The target is the co-chaperone DjlA N-terminal domain-containing protein from Limnothrix, possibly a single domain of it.

Target sequence: MGLLDSVFRKATPDGTITLSSPEAFAAILVIAMAADGYATDEEVRTLRDSLYRMQLFKRFDEEHMAKMIDKLLGIMQSQGPDALFQGAQVALPEDLRETAYAVAADMTLTDGTLDASEQEFLTELASALAISPQTAELLITAMTIKNRG

Starting minibinder: MSEFERLKAAYERERARLERELAAAAGSSGRRASIKWLLIAASLRYYIKILQSPKLLKAYYKWYRSQ

Modelled complex:
């Protein structure tokens, strides 16, 4: 009955949640934080730094980012994380799927290791985003190396 | 005081403090940006904690309907 149990089980979206490409990308990261059960200072810093580096968020000031995060949290609270994920899955540009996975993995690895539930979440996320197991393994390895320190 | 009421009061207190700091930071775009990210972090911590606990989520819904 945790968030993980519901997020990836829906076979078909039946809501009308409409997200922009930036909102879809940010939603994946917020879902990863929610699945982890914590929003640590390190995870929030990783979220901030990742968004500041992307052209996708070039026109976002901090007010716009705050409004976006509030919208995503409101959707997750009122309709559940599965509805938010389905909207994000539809709206996320195909060429950003691996990027979103890599950043989600980076955030999950901020404490340096993955526990069993985190590994399961990332495996399910890769499948839901149509990322090959080979690419998912490469990205986990890269982010593990990055987070040594 | 219930766990939900304590959590909500703490969250509201932190937001109010940060909003005052934001108002006081007029003329410093870097400091305002930092404060806005602290507000984002506070919202993330509060709502994710509510979503992870069926008991807290039920209390939140009960409070929300009474508004």
């Amino acid at each position: 009955m945790g968030l993980l149990d519901s997020v990836f089980r829906k076979a078909t979206p039946d809501g009308t949640i409409t997200l922009s490409s930036p909102e879809a990308f940010a939603a994946i990261l917020v879902i990863a934080m929610a699945a982890d059960g914590y929003a640590t200072d390190e995870e929030v810093r990783t979220l901030r730094d990742s968004l500041y580096r992307m052209q996708l968020f070039k026109r976002f000031d901090e007010e716009h980012m705050a409004k976006m995060i509030d919208k995503l949290l409101g959707i997750m609270q009122s309709q559940g994380p599965d509805a938010l994920f389905q909207g994000a899955q539809v709206a996320l540009p195909e060429d950003l799927r691996e990027t979103a996975y890599a950043v989600a993995a980076d955030m999950t690895l901020t404490d340096g290791t993955l526990d069993a539930s985190e590994q399961e979440f990332l495996t399910e996320l890769a499948s839901a985003l149509a990322i090959s197991p080979q690419t998912a393994e490469l990205l986990i390895t890269a982010m593990t190396i990055k987070n040594r320190g | 005081m219930s766990e939900f009421e304590r959590l909500k009061a703490a969250y509201e207190r932190e937001r109010a403090r940060l909003e005052r700091e934001l108002a006081a930071a007029a003329g410093s775009s870097g400091r305002r940006a930092s404060i806005k990210w602290l507000l984002i972090a506070a919202s993330l911590r509060y709502y994710i904690k509510i979503l992870q606990s069926p008991k807290l989520l039920k209390a939140y819904y009960k409070w929300y309907r009474s508004q």

All structures and outcomes here are predicted by a structural model, so they are plausible but untested by experiment.

Problem: What does F4L+S43K, in the binder's first and second helices, do to the starting design?

Solution: The pair is computed to be favorable and becomes the running best. Ser43 only grazes target Asp70 and Leu73, whereas Lys43 forms a salt bridge with Asp70 and lies against Leu73 and Gln77. Position 4 has no lasting contact either way, so lysine is the likelier contributor, though this step does not isolate it.

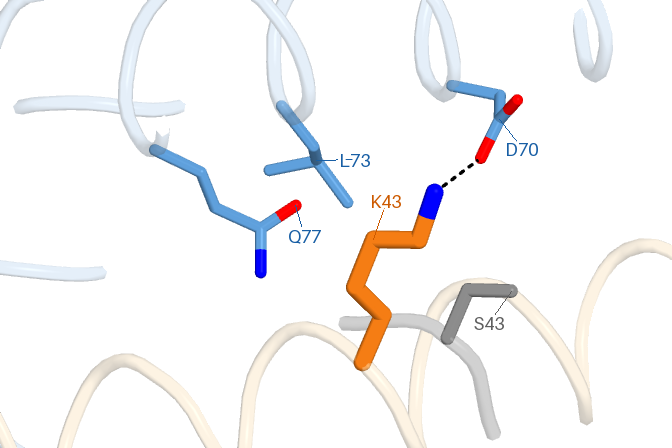
S43K, with the old side chain gray, the new one orange, and target Asp70, Leu73 and Gln77 blue. These views use one predicted model apiece and draw its polar contacts as dashes; the text follows the consensus of the predictions, so the two can differ.

Problem: How does I48M, in the second helix, compare with the running best?

Solution: It is computed to be strongly unfavorable. Methionine keeps isoleucine's contacts with target Ala34 and Gly37 and adds Tyr38 and Ala39. The contacts do not explain the loss, but a compact, branched side chain may fit better.

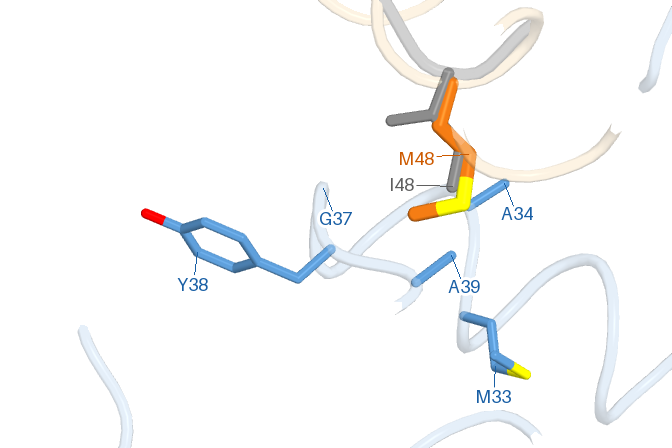
I48M beside target Ala34, Gly37, Tyr38 and Ala39.

Problem: What follows from L44Y+P54L, in the second and third helices?

Solution: This step is computed to be very unfavorable. Leu44 normally rests against target Ala39 and Leu73, and Pro54 skims target Met1, but the variant cannot be placed reliably. Tyrosine may be too bulky, or losing proline may alter the third helix.

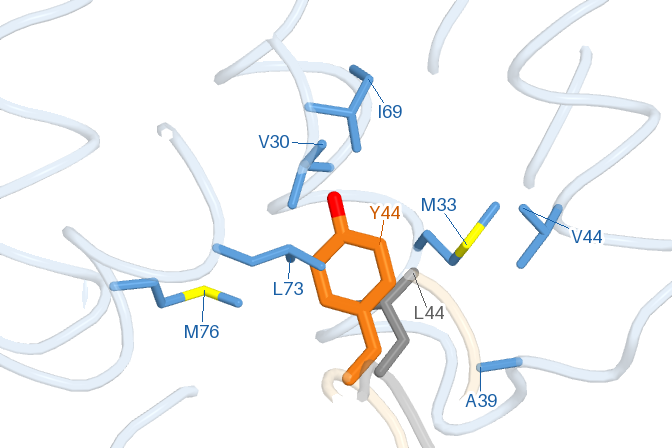
L44Y overlaid on the earlier pose, among target Met33, Ala39 and Leu73.

Problem: And P54V+Y60H, both in the third helix?

Solution: Together they are computed to be highly unfavorable. Val54 reaches target Leu4 and Phe8, while position 60 trades target Gln77 for Pro81. The binder shifts, and its Lys36 loses a salt bridge to target Glu63, so the new contacts may come at the expense of the original fit.

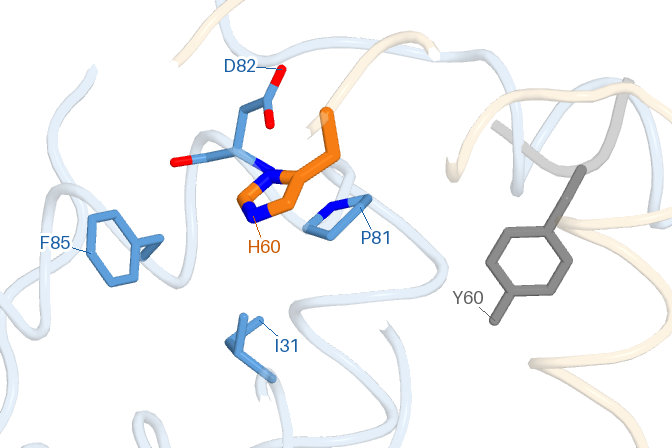
Y60H near target Pro81, Asp82 and Phe85, with the old binder overlaid on the new pose.

Problem: How does the second helix take L44W+L51W?

Solution: The result is computed to be strongly unfavorable. Leu44 had met target Ala39 and Leu73, and Leu51 target Leu3, Leu4 and Pro81. With the tryptophans no dependable binding arrangement emerges, perhaps because one or both crowd these sites.

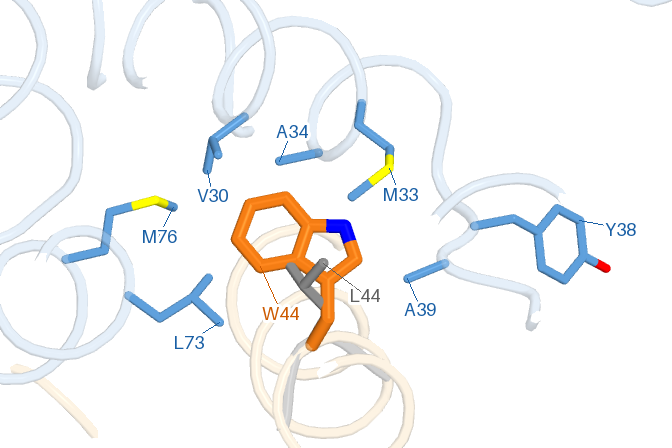
L44W among target Met33, Ala39, Leu73 and Met76.

Problem: What happens with W37E, in the second helix?

Solution: Glutamate is computed to be very unfavorable, leaving the binder's placement uncertain. Trp37 spans target Val44, Arg48, Met65, Ala66 and Ile69 and hydrogen-bonds to Glu62. A smaller, charged side chain probably cannot cover this largely nonpolar patch.

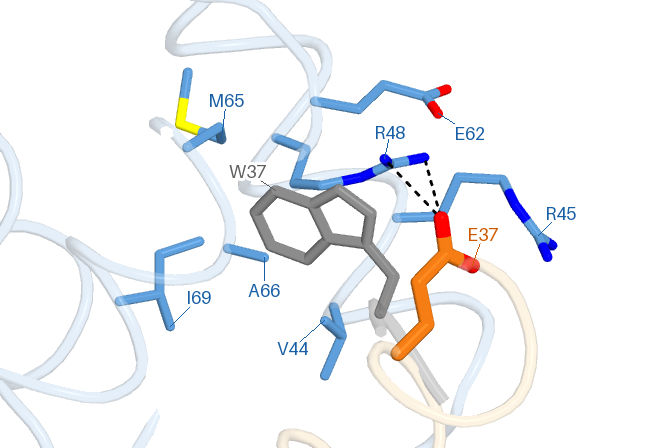
W37E facing target Val44, Arg48, Glu62, Met65 and Ile69.

Problem: What about A33V, a turn earlier in that helix?

Solution: This edit is computed to be favorable and joins the running best. Valine touches target Glu62, as alanine did. Elsewhere, binder Leu44 gains target Met33, while binder Trp37 loses its hydrogen bond to Glu62. A snugger fit is possible, but the contacts offer no clear reason.

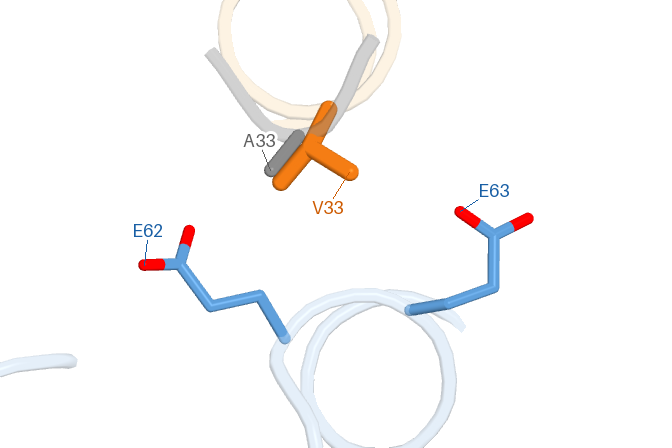
A33V beside target Glu62 and Glu63.

Problem: Where does K36M, also in the second helix, leave the design?

Solution: Methionine is computed to be favorable, and it is carried forward. Lysine's salt bridge with target Glu63 goes, but Met36 lies along Glu63, Ala66 and Lys67, and binder Val33 now reaches Glu63 too. Broader packing seems to outweigh the charge pair.

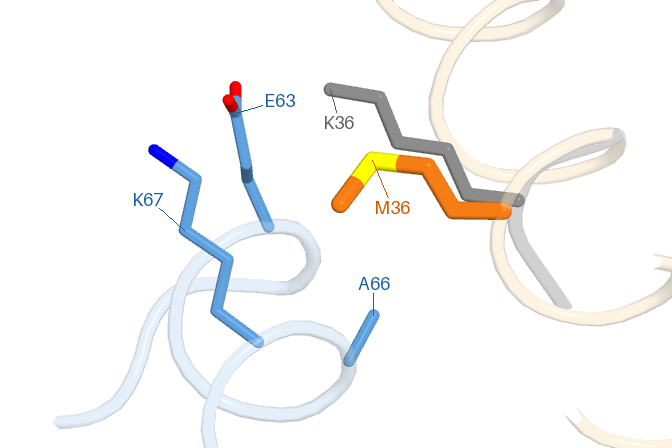
K36M alongside target Glu63, Ala66 and Lys67.

Problem: How does L51K, late in the second helix, fare?

Solution: It is computed to be highly unfavorable. Leu51 sits against target Leu3 and Pro81, whereas the lysine variant finds no convincing placement. These nonpolar neighbors probably offer a charge little compensation for leaving water.

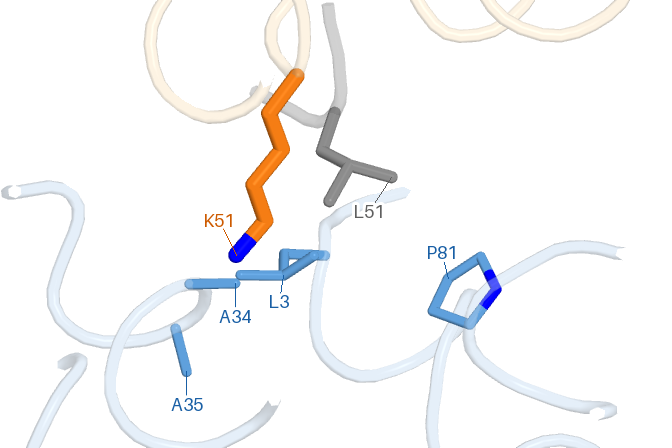
L51K overlaid on the earlier pose, near target Leu3 and Pro81.

Problem: What comes of I40T+K43R, midway along the second helix?

Solution: The combination is computed to be strongly unfavorable. Arg43 keeps the salt bridge to target Asp70 and adds hydrogen bonds to its backbone and to Gln77. However, where Ile40 touched target Ala66, Ile69 and Leu73, threonine retains only Ile69. Lost nonpolar packing is a plausible cause, though neither edit is tested alone.

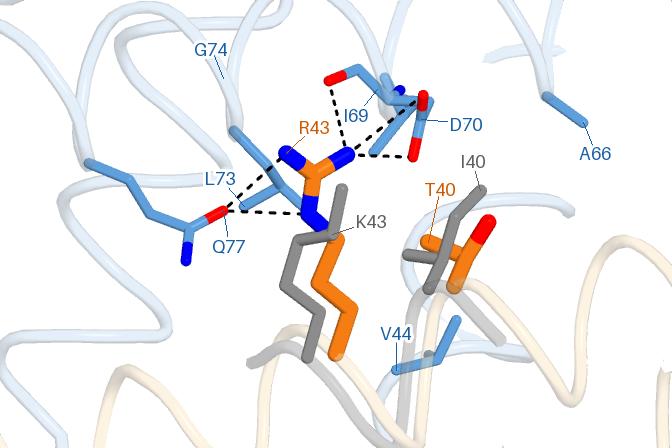
I40T+K43R with target Ala66, Ile69, Asp70, Leu73 and Gln77.

Problem: And I40H+L44F, in the same stretch?

Solution: These edits are computed to be very unfavorable, and the model cannot settle on a complex. Ile40 and Leu44 lie side by side on target Leu73, where rigid rings may fit poorly in place of branched aliphatic chains.

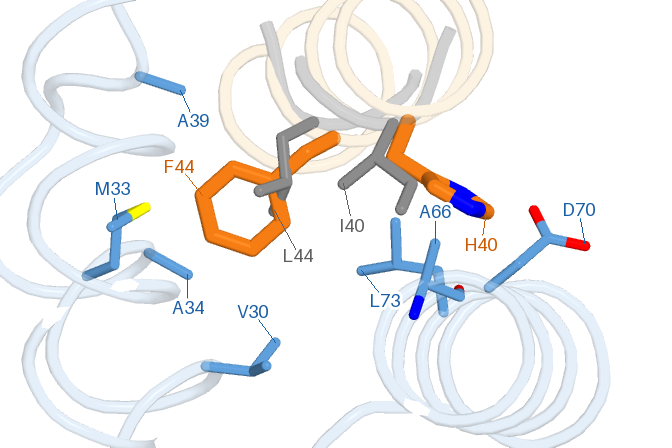
I40H+L44F overlaid on the earlier pose, near target Ala39, Ala66 and Leu73.

Problem: What does Y64D do near the binder's C-terminus?

Solution: Aspartate here is computed to be highly unfavorable. Tyr64 leans on target Ser78, while Asp64 has no steady partner, probably for lack of reach. Binder Ile40 also loses target Leu73, although binder Tyr60 picks up target Gln77.

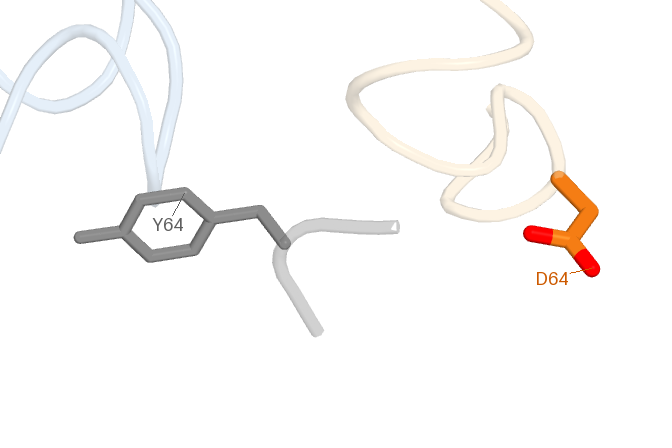
Y64D with the old binder overlaid on the new pose and no target residue close enough to draw.

Problem: How does I40M fare on its own?

Solution: It is computed to be strongly unfavorable. Isoleucine's seat on target Ala66, Ile69 and Leu73 gives way to an uncertain placement. Methionine is also nonpolar, so shape appears to matter as well as hydrophobicity.

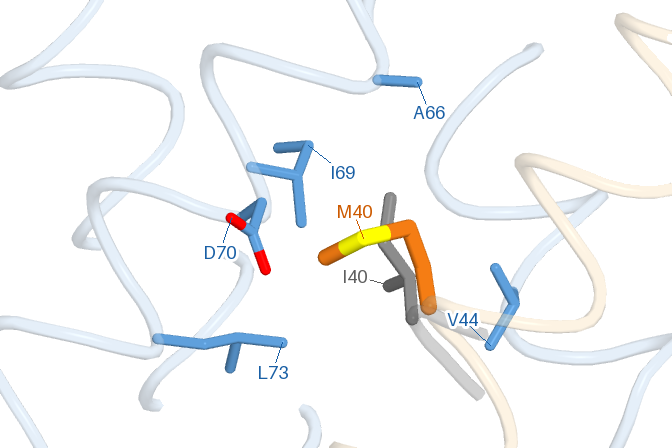
I40M among target Ala66, Ile69 and Leu73.

Problem: What about A41V, at the next position?

Solution: The edit is computed to be very unfavorable. Either side chain touches target Val44, but with valine, binder Arg45 loses its salt bridge to target Asp41. The added bulk may disturb that neighboring pair.

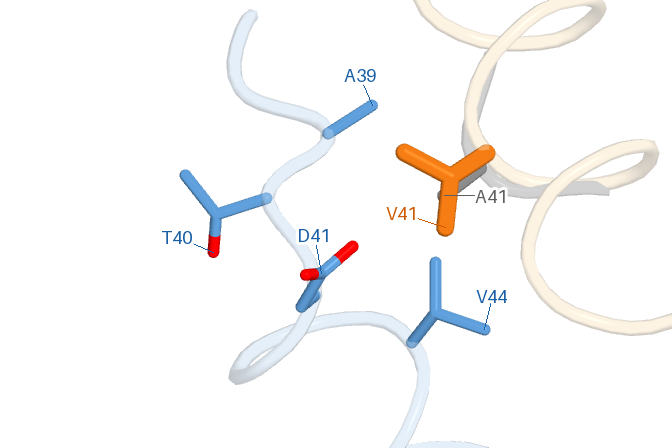
A41V near target Ala39, Asp41 and Val44.

Problem: Back at position 51, what does L51F bring?

Solution: Phenylalanine is computed to be highly unfavorable. It keeps target Leu3 and Pro81 and adds Met76, yet binder Tyr47 and Tyr61 lose their hydrogen bonds to the Met76 backbone. Making room for the ring may cost more than the new contacts return.

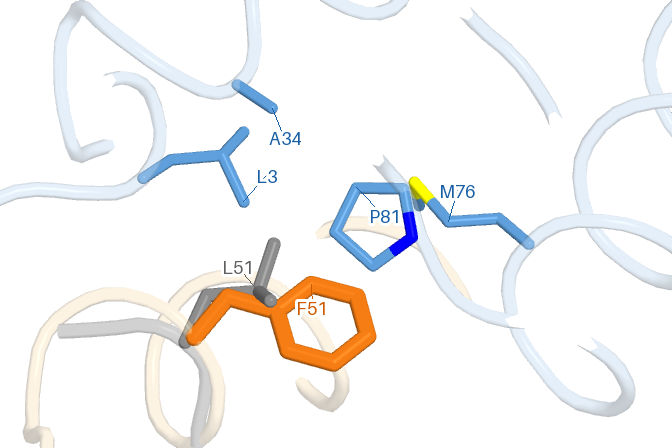
L51F beside target Leu3, Met76 and Pro81.

Problem: How does K43L compare with the running best?

Solution: This step is computed to be strongly unfavorable. Leucine keeps target Leu73 and Gln77 and adds Met76, but cannot form the salt bridge with Asp70. The binder shifts, and its Met36 leaves target Glu63 and Lys67, suggesting that the bridge helps position the helix.

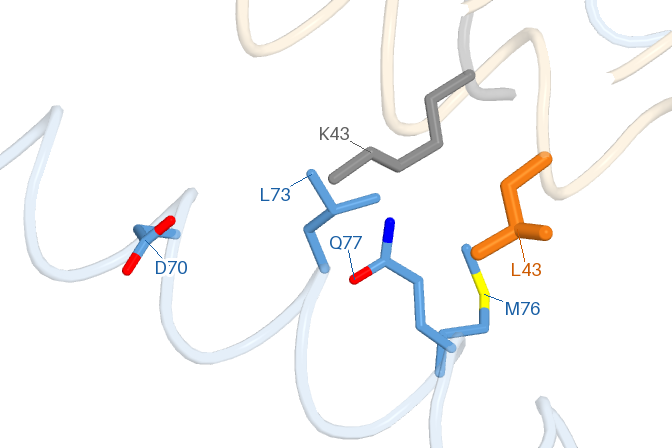
K43L with target Asp70, Leu73, Met76 and Gln77.

Problem: What follows from W37V?

Solution: Valine is computed to be very unfavorable, with no trustworthy placement. Though nonpolar, it is probably too short to reach from target Val44 and Arg48 across to Met65 and Ile69 as tryptophan does.

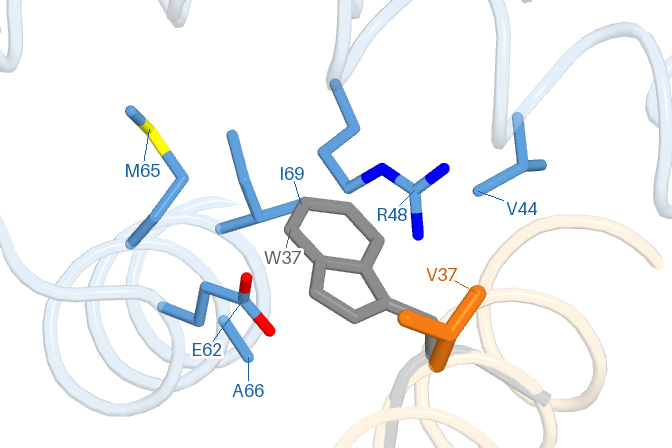
W37V overlaid on the earlier pose, facing target Val44, Arg48, Met65 and Ile69.

Problem: What does I48T+Y61F do, across the second and third helices?

Solution: The pair is computed to be highly unfavorable. Thr48 keeps target Gly37 but loses Ala34. Phe61 touches target Gly80 but, lacking a hydroxyl, gives up tyrosine's hydrogen bonds to the backbone of Met76, Gln77 and Gly80. Either loss could be responsible.

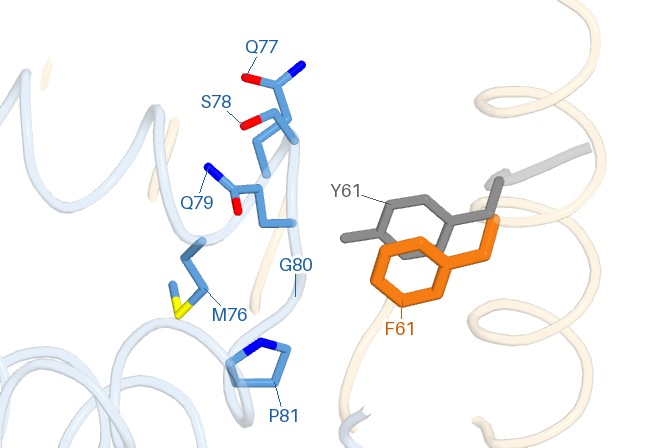
Y61F beside target Met76, Gln77 and Gly80.

The best design overall carries F4L+A33V+K36M+S43K, a set computed to be strongly favorable relative to the start.

Final sequence: MSELERLKAAYERERARLERELAAAAGSSGRRVSIMWLLIAAKLRYYIKILQSPKLLKAYYKWYRSQ

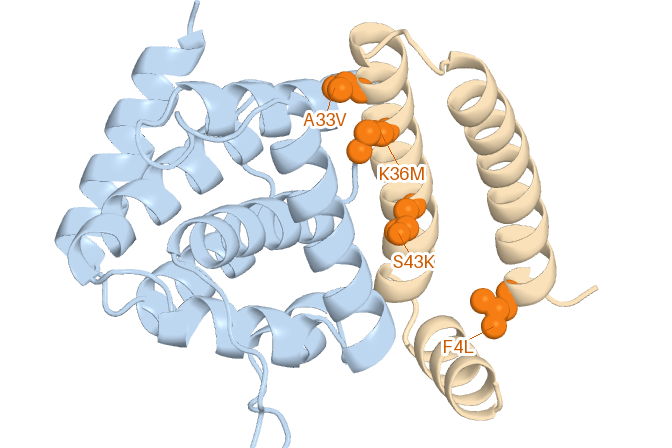
The final complex, with the target pale blue, the binder pale orange, and the side chains changed from the start as orange spheres.

What, then, does this target want? The predictions favor a binder whose second helix presents a closely fitted nonpolar face: broad Trp37, branched Ile40, Leu44, Ile48 and Leu51, and small Ala41, with Val33 and Met36 near target Glu63. Alongside that face, they favor positive charges at binder positions 43 and 45, opposite target Asp70 and Asp41. Binder Tyr47 and Tyr61 supply hydrogen bonds to the target backbone around Met76, and Tyr64 rests on target Ser78.

The predictions argue against charge at binder positions 37, 51 and 64, a small side chain at 37, extra bulk at 41, and losing the charge at 43. They also disfavor methionine at 40 or 48 and rings at 44 or 51, although position 44 is only ever edited alongside another. Added contacts alone do not ensure better predicted binding, especially when they displace existing salt bridges or hydrogen bonds.